Side-chain changes in a nanobody designed against a DUF86 protein

The target is a small DUF86 domain-containing protein from the Patescibacteria group. The site addressed by the nanobody (VHH) is almost entirely helical and mixes acidic, basic and hydrophobic side chains.

Target sequence: MKKDNRPYLRDIAKAIRTIEKYSTGINFEQFFNEEMRHDACLRQLEIIGEAANRLTNDLIKDYPEFPVKQAVEMRNFLIHGYDDVNLETVWKTIQEDLPPLKIQVDKILEVK

Starting nanobody sequence: QLQLVETGGGLVKPGGSLRLSCVVSGFKLIYYPMAWVRQAPGKELEWVSSIFAYFGRIYYEDSVKGRFTISTDNAKNTLYLQMSSLKPEDTAVYYCARALGGRGSGEEDYDHWGQGTQVTVSS

Predicted structure:
Amino acid sequence: MKKDNRPYLRDIAKAIRTIEKYSTGINFEQFFNEEMRHDACLRQLEIIGEAANRLTNDLIKDYPEFPVKQAVEMRNFLIHGYDDVNLETVWKTIQEDLPPLKIQVDKILEVK
Amino acid sequence: QLQLVETGGGLVKPGGSLRLSCVVSGFKLIYYPMAWVRQAPGKELEWVSSIFAYFGRIYYEDSVKGRFTISTDNAKNTLYLQMSSLKPEDTAVYYCARALGGRGSGEEDYDHWGQGTQVTVSS
Repeated sequence: MKKDNRPYLRDIAKAIRTIEKYSTGINFEQFFNEEMRHDACLRQLEIIGEAANRLTNDLIKDYPEFPVKQAVEMRNFLIHGYDDVNLETVWKTIQEDLPPLKIQVDKILEVK
Repeated sequence: QLQLVETGGGLVKPGGSLRLSCVVSGFKLIYYPMAWVRQAPGKELEWVSSIFAYFGRIYYEDSVKGRFTISTDNAKNTLYLQMSSLKPEDTAVYYCARALGGRGSGEEDYDHWGQGTQVTVSS
């Protein structure tokens, strides 16, 4: 029996759109200085990574362009505690890795 | 589907206390920055206090420090504002809101709002 990946993909899509609410229309200096804003993004990146880690190999086989490794690694920003978070790397992940992930998630969710 | 519902407002004499509640549905409030924002008659919105329970962050506007306490009951998904030593200048409609930045006083700094509850401090 195949496990249904759609709940995890919906969690990823929701988290990406939440990060967009927090990160659109600002620059890195605002992101760095607004503690609750970058904290909210960090929590949503953890959700993406946790949901991506639950995706099955059947999904990867059917959609080989899905950036599963990059998505799973998004949970790792807090692995050594909050004091060790590199906010430049978090910002780059939001700007560079989320758009391609969003495209792949939306592509899969549009299929019945 | 997201709802924020404020209660607990009313009329109180100077020096009195009130506790505002905001019951949240549609999301877990512990995972988002939450705020109380108020609007006095004829004035603009004014940020009062924010909490991000997941990270343990709490902020207060200077004029309410020491008199107001923001808190959450995460099991009930409810945000609170305990107000004491109330003054006539605290008279306002108080809104519960989900914040984008934590301390903004513009409408654009929040993506979801409650309907507000009236607090009137009068002799």

Residues are numbered sequentially along each chain, without an antibody numbering scheme. All structures and differences in binding are computed, and none has been measured. Each variant is made from, and compared with, the current lead, initially the starting design.

The first variant combines F52Y and R57K in CDR2. Binder F52 lies against target M36, D39 and A40, while binder R57 forms salt bridges with target E35 and D39 and a hydrogen bond to Y82. Predicted binding is reduced. The variant cannot be placed reliably on the target, and either the added hydroxyl or the loss of arginine's branched polar group could be responsible.

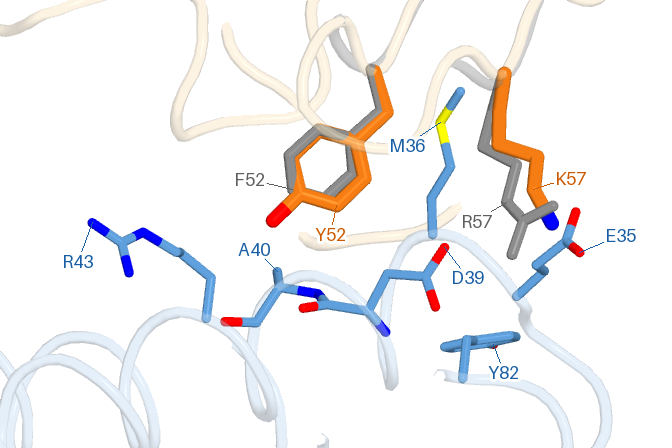
F52Y and R57K overlaid on the earlier pose, with old side chains in gray, new ones in orange and target residues, including E35, M36, D39 and Y82, in blue. These views use one predicted model apiece and draw its polar contacts as dashes; the text follows the consensus of the predictions, so the two can differ.

In CDR1, P33A replaces a proline that rests on target M36 and A40. This variant comes out behind in the prediction, with no dependable pose. Alanine probably supplies less nonpolar surface and leaves the loop more flexible.

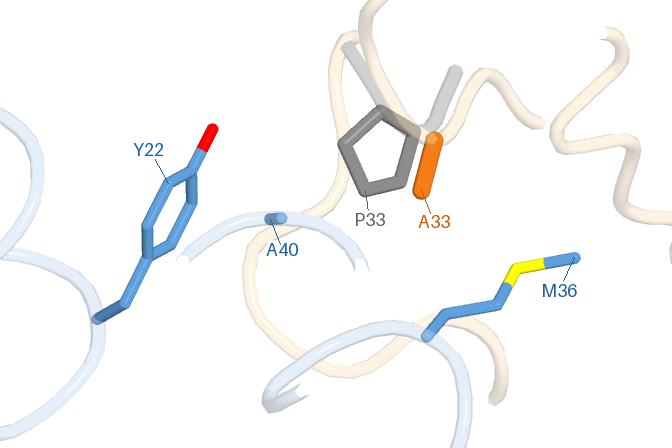
P33A beside target Y22, M36 and A40.

Y59H alters a CDR2 tyrosine that hydrogen bonds to target E35 and leans on M36. Predicted binding is reduced, and the new contacts are uncertain. A small polar ring may be a poorer partner for methionine.

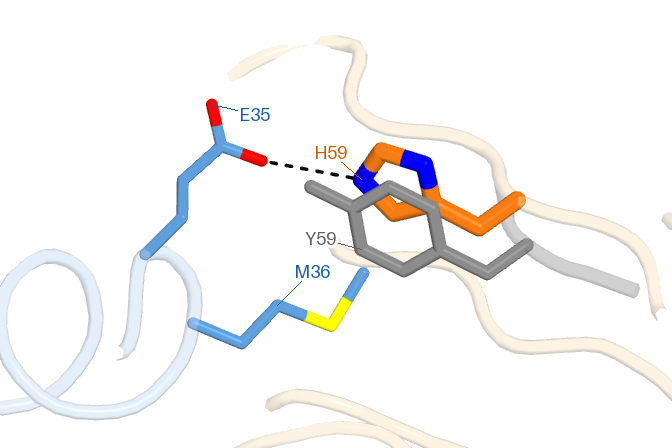
Y59H with target E35 and M36.

The next variant pairs Y54L in CDR2 with R98K in CDR3. The tyrosine lies along target R43 and hydrogen bonds to E46, while the arginine sits near the like charge of target K21. The prediction puts the pair behind and offers no reliable structure. Leucine cannot make the hydrogen bond and lysine keeps the positive charge, but their effects cannot be separated.

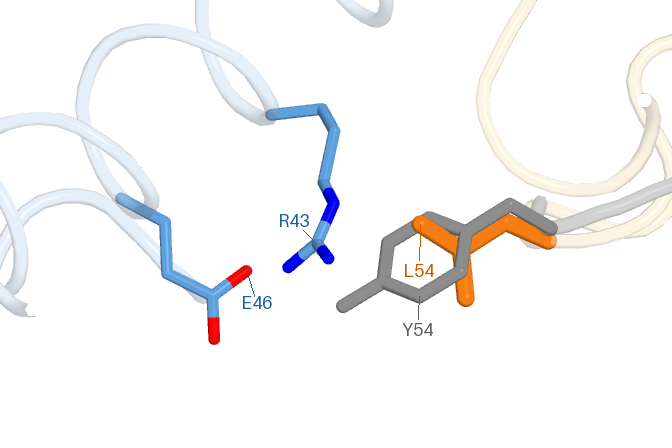
Y54L near target R43 and E46.

Y31I exchanges a CDR1 tyrosine in contact with target R43 for a branched aliphatic residue. Predicted binding is improved, and this becomes the current lead. I31 keeps the R43 contact, and binder P33 now also meets target Y22. The smaller side chain may let the loop settle more closely against the target.

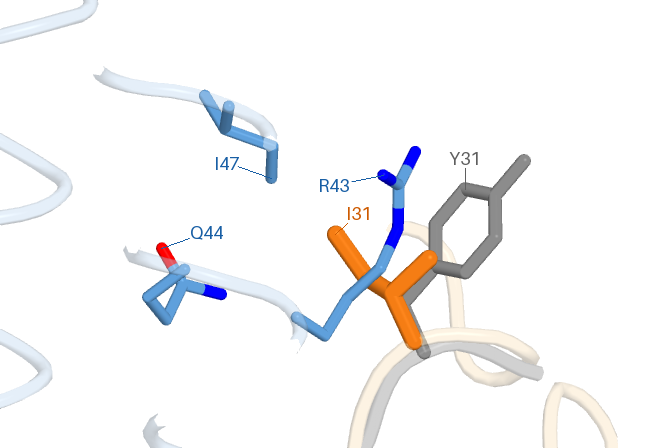
Y31I with target R43, Q44 and I47.

At the neighbouring CDR1 position, Y32T replaces a ring that rests against target T18. The variant comes out far behind in the prediction, and its placement is unresolved. Threonine may be too short to provide the same support in this design.

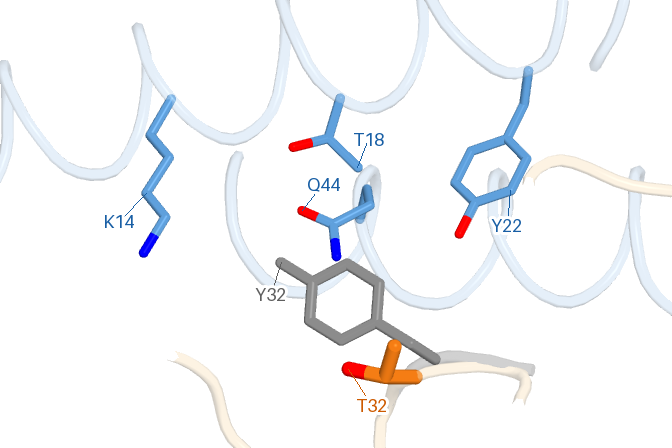
Y32T overlaid on the earlier pose, near target K14, T18, Y22 and Q44.

F52R and G101Y are made together. Binder F52 covers target M36, D39 and A40, whereas G101 in CDR3 only grazes target E34, M36 and R37. Predicted binding is greatly reduced, leaving no trustworthy pose. Burying a charge at position 52 and crowding the interface at 101 are both plausible causes.

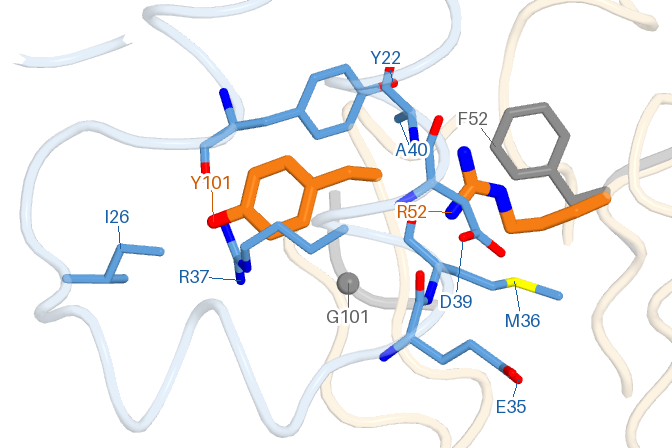
F52R and G101Y overlaid on the earlier pose, around target M36, R37, D39 and A40.

L100K and G101R add positive charge to CDR3, replacing the leucine that contacts target K21 and Y22 and the glycine beside target R37. The pair falls far behind in the prediction. No new contacts can be assigned, although repulsion from K21 and R37 is a reasonable explanation.

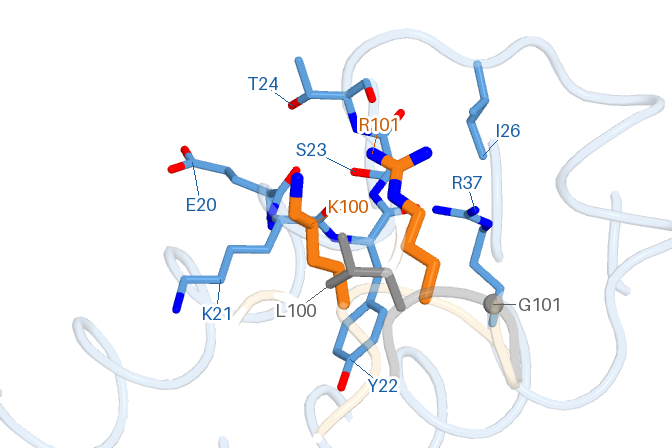
L100K and G101R overlaid on the earlier pose, around target K21, Y22 and R37.

In CDR2, R57H accompanies Y59L. The arginine forms salt bridges with target E35 and D39 and touches Y82, while the tyrosine hydrogen bonds to E35 and contacts M36. This variant comes out ahead in the prediction, so both changes join Y31I in the current lead. H57 sits against E35 and Y82 and hydrogen bonds to D39, and L59 retains the M36 contact. Neither change can be credited alone, but the salt bridges appear dispensable here. Taken with Y59H, the result suggests that position 59 chiefly needs nonpolar surface.

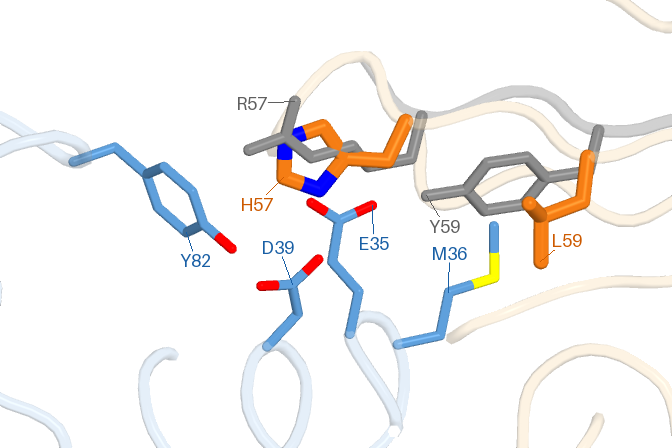
R57H and Y59L with target E35, M36, D39 and Y82.

S50R puts a long, charged side chain in place of a CDR2 serine that touches target M36. Predicted binding is sharply reduced, and no convincing pose emerges. There is probably too little room for arginine, and methionine cannot compensate its charge.

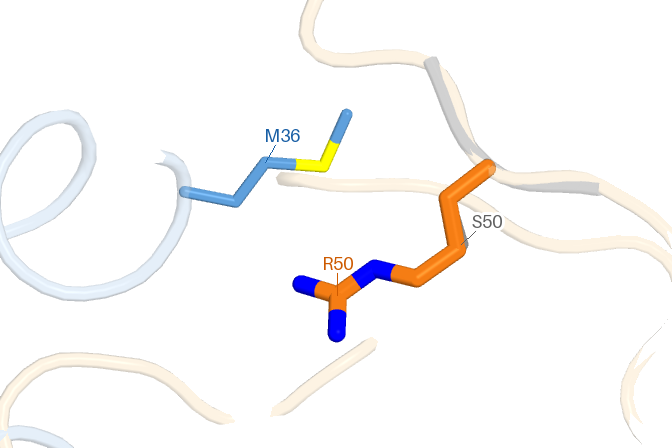
S50R overlaid on the earlier pose, beside target M36.

Another variant combines Y32L with F55I. In the current lead, binder Y32 only brushes target K14, T18, Y22 and Q44, while F55 in CDR2 lies against target D39, L78 and Y82. The prediction places it far behind. L32 contacts T18 and Y22, and I55 keeps D39 and Y82 but no longer reaches L78. Target Y82 also gains a contact with binder Y54 and loses one with H57. The shorter reach at 55 may matter, although Y32L could contribute.

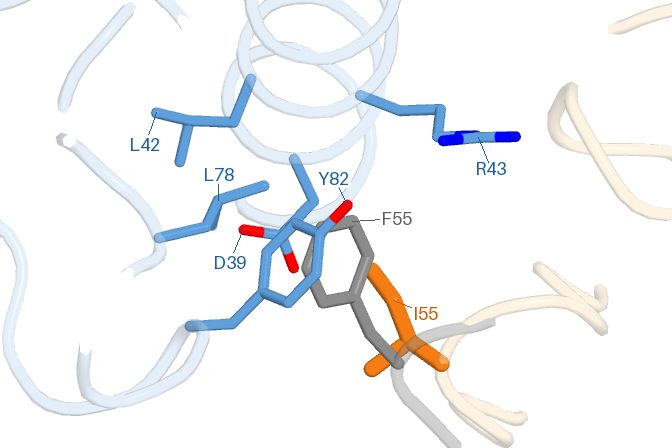
F55I among target D39, L42, R43, L78 and Y82.

Y32T is next paired with A99S in CDR3. The tyrosine makes the same light contacts, and the alanine's backbone hydrogen bonds to target Y22. Predicted binding is improved, and both changes enter the current lead. T32 and S99 merely skim Y22, but binder F55 gains contact with target L42, and binder H57 fits more closely against target D39. A subtle repositioning of the binder may explain the gain. Since Y32T alone greatly reduces predicted binding in an earlier lead, its effect seems to depend on A99S, the intervening CDR2 changes, or both.

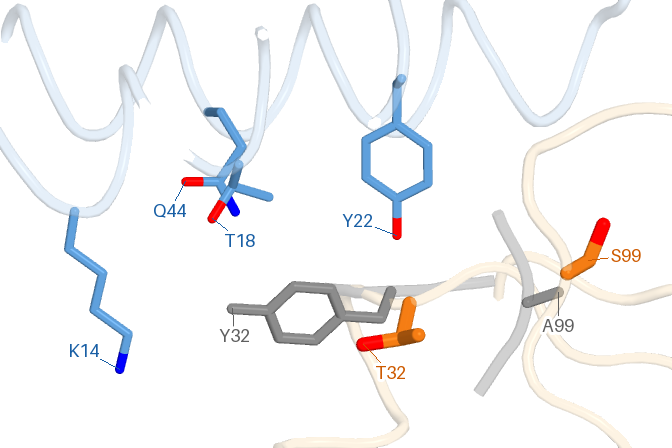
Y32T and A99S with target K14, T18, Y22 and Q44.

F55R replaces the ring that now contacts target D39, L42, L78 and Y82. The result is a large reduction in predicted binding, without a reliable pose. Despite the nearby aspartate, this largely hydrophobic patch seems unsuited to a charged group.

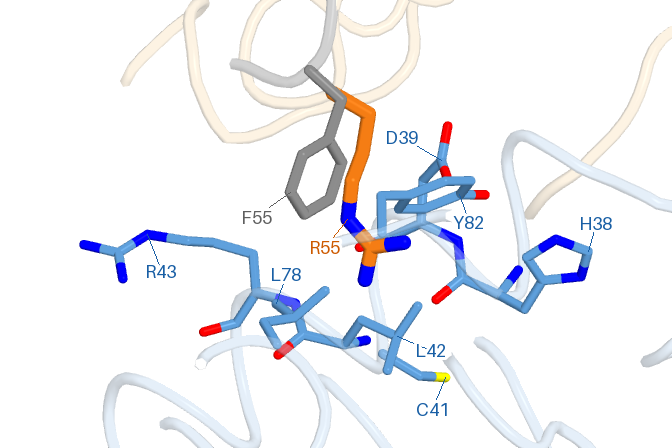
F55R overlaid on the earlier pose, around target D39, L42, L78 and Y82.

F52I is combined with G102L in CDR3. The phenylalanine rests on target D39 and A40, and the glycine lightly touches target E34 and R37. This variant comes out far behind in the prediction and adopts a different pose, with I52 only just reaching target Q44 and I47, and L102 against target D11 and I47. Losing the flat ring or the flexible glycine may disfavor the original arrangement.

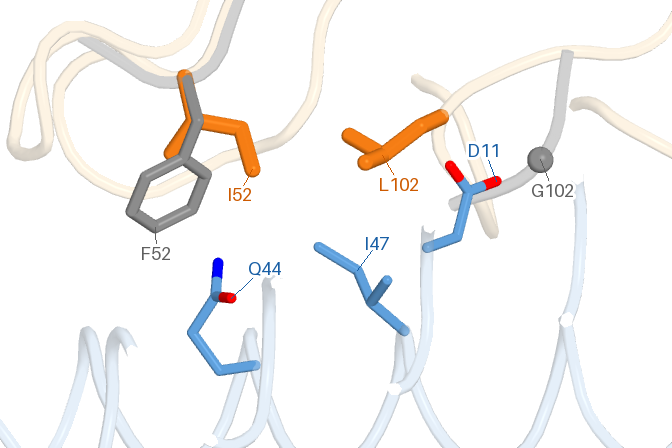
F52I and G102L near target D11, Q44 and I47, with the old binder overlaid on the variant's pose.

F52N and G101M replace the same phenylalanine and the glycine bordering target E34, M36 and R37. Predicted binding is much reduced, and the pose is uncertain. Asparagine may cover A40 poorly, or methionine may crowd the loop.

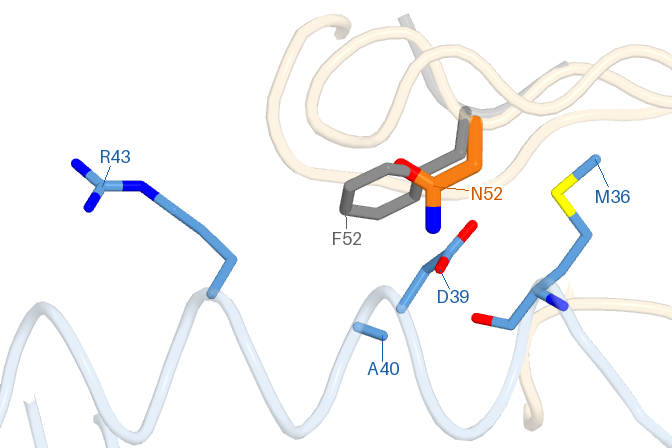
F52N overlaid on the earlier pose, near target M36, D39, A40 and R43.

F55H substitutes another aromatic ring for the one facing target D39, L42, L78 and Y82. In the prediction it ends up far behind, with no dependable contacts to inspect. Aromatic character alone appears insufficient, probably because histidine is smaller and more polar than phenylalanine.

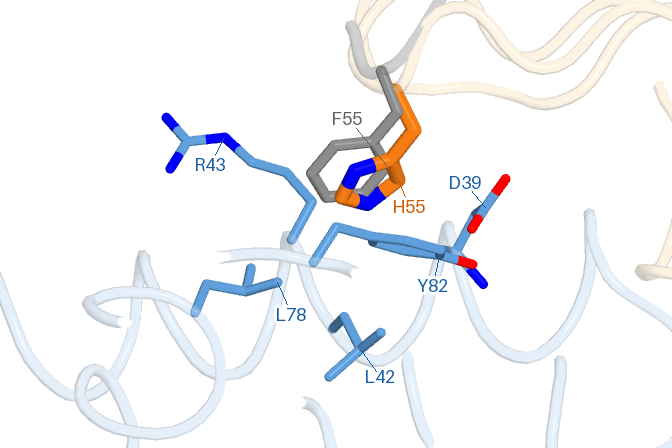
F55H overlaid on the earlier pose, around target D39, L42, L78 and Y82.

The best design overall carries Y31I, Y32T, R57H, Y59L and A99S. It comes out far ahead of the start in the prediction, and its interface is modelled with confidence.

Final sequence: QLQLVETGGGLVKPGGSLRLSCVVSGFKLIITPMAWVRQAPGKELEWVSSIFAYFGHILYEDSVKGRFTISTDNAKNTLYLQMSSLKPEDTAVYYCARSLGGRGSGEEDYDHWGQGTQVTVSS

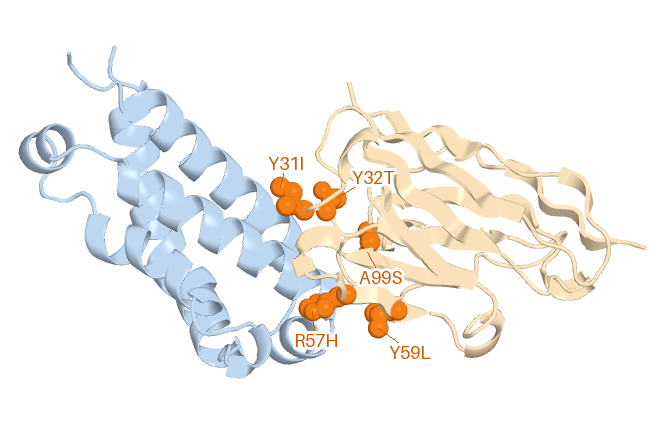
The whole final complex, with the target in pale blue, the binder in pale orange and side chains that differ from the start as orange spheres.

Against this target, the predictions favor a mostly uncharged binding surface centred on CDR2. Binder position 55 does best with a large hydrophobic ring that reaches target L42, L78 and Y82. Around target M36 and A40, the preferred binder residues are a proline at 33, a small residue at 50, a nonpolar one at 59 and probably phenylalanine at 52, although that position is never varied alone. Histidine at 57, alongside leucine at 59, suits the acidic E35 and D39 without salt bridges. Target R43 is met by a compact aliphatic residue at 31 and a tyrosine at 54, while target K21 contacts binder L100 and forms a salt bridge with D111, a position left untested.

The predictions disfavor arginine at binder positions 50 and 55 and histidine at 55 and 59. On the weaker evidence of paired changes, they also disfavor positive charge at 100 and 101 and bulky replacements for G101 and G102. Threonine at 32 is favored only in the company of S99, H57 and L59, so these residues are best kept together.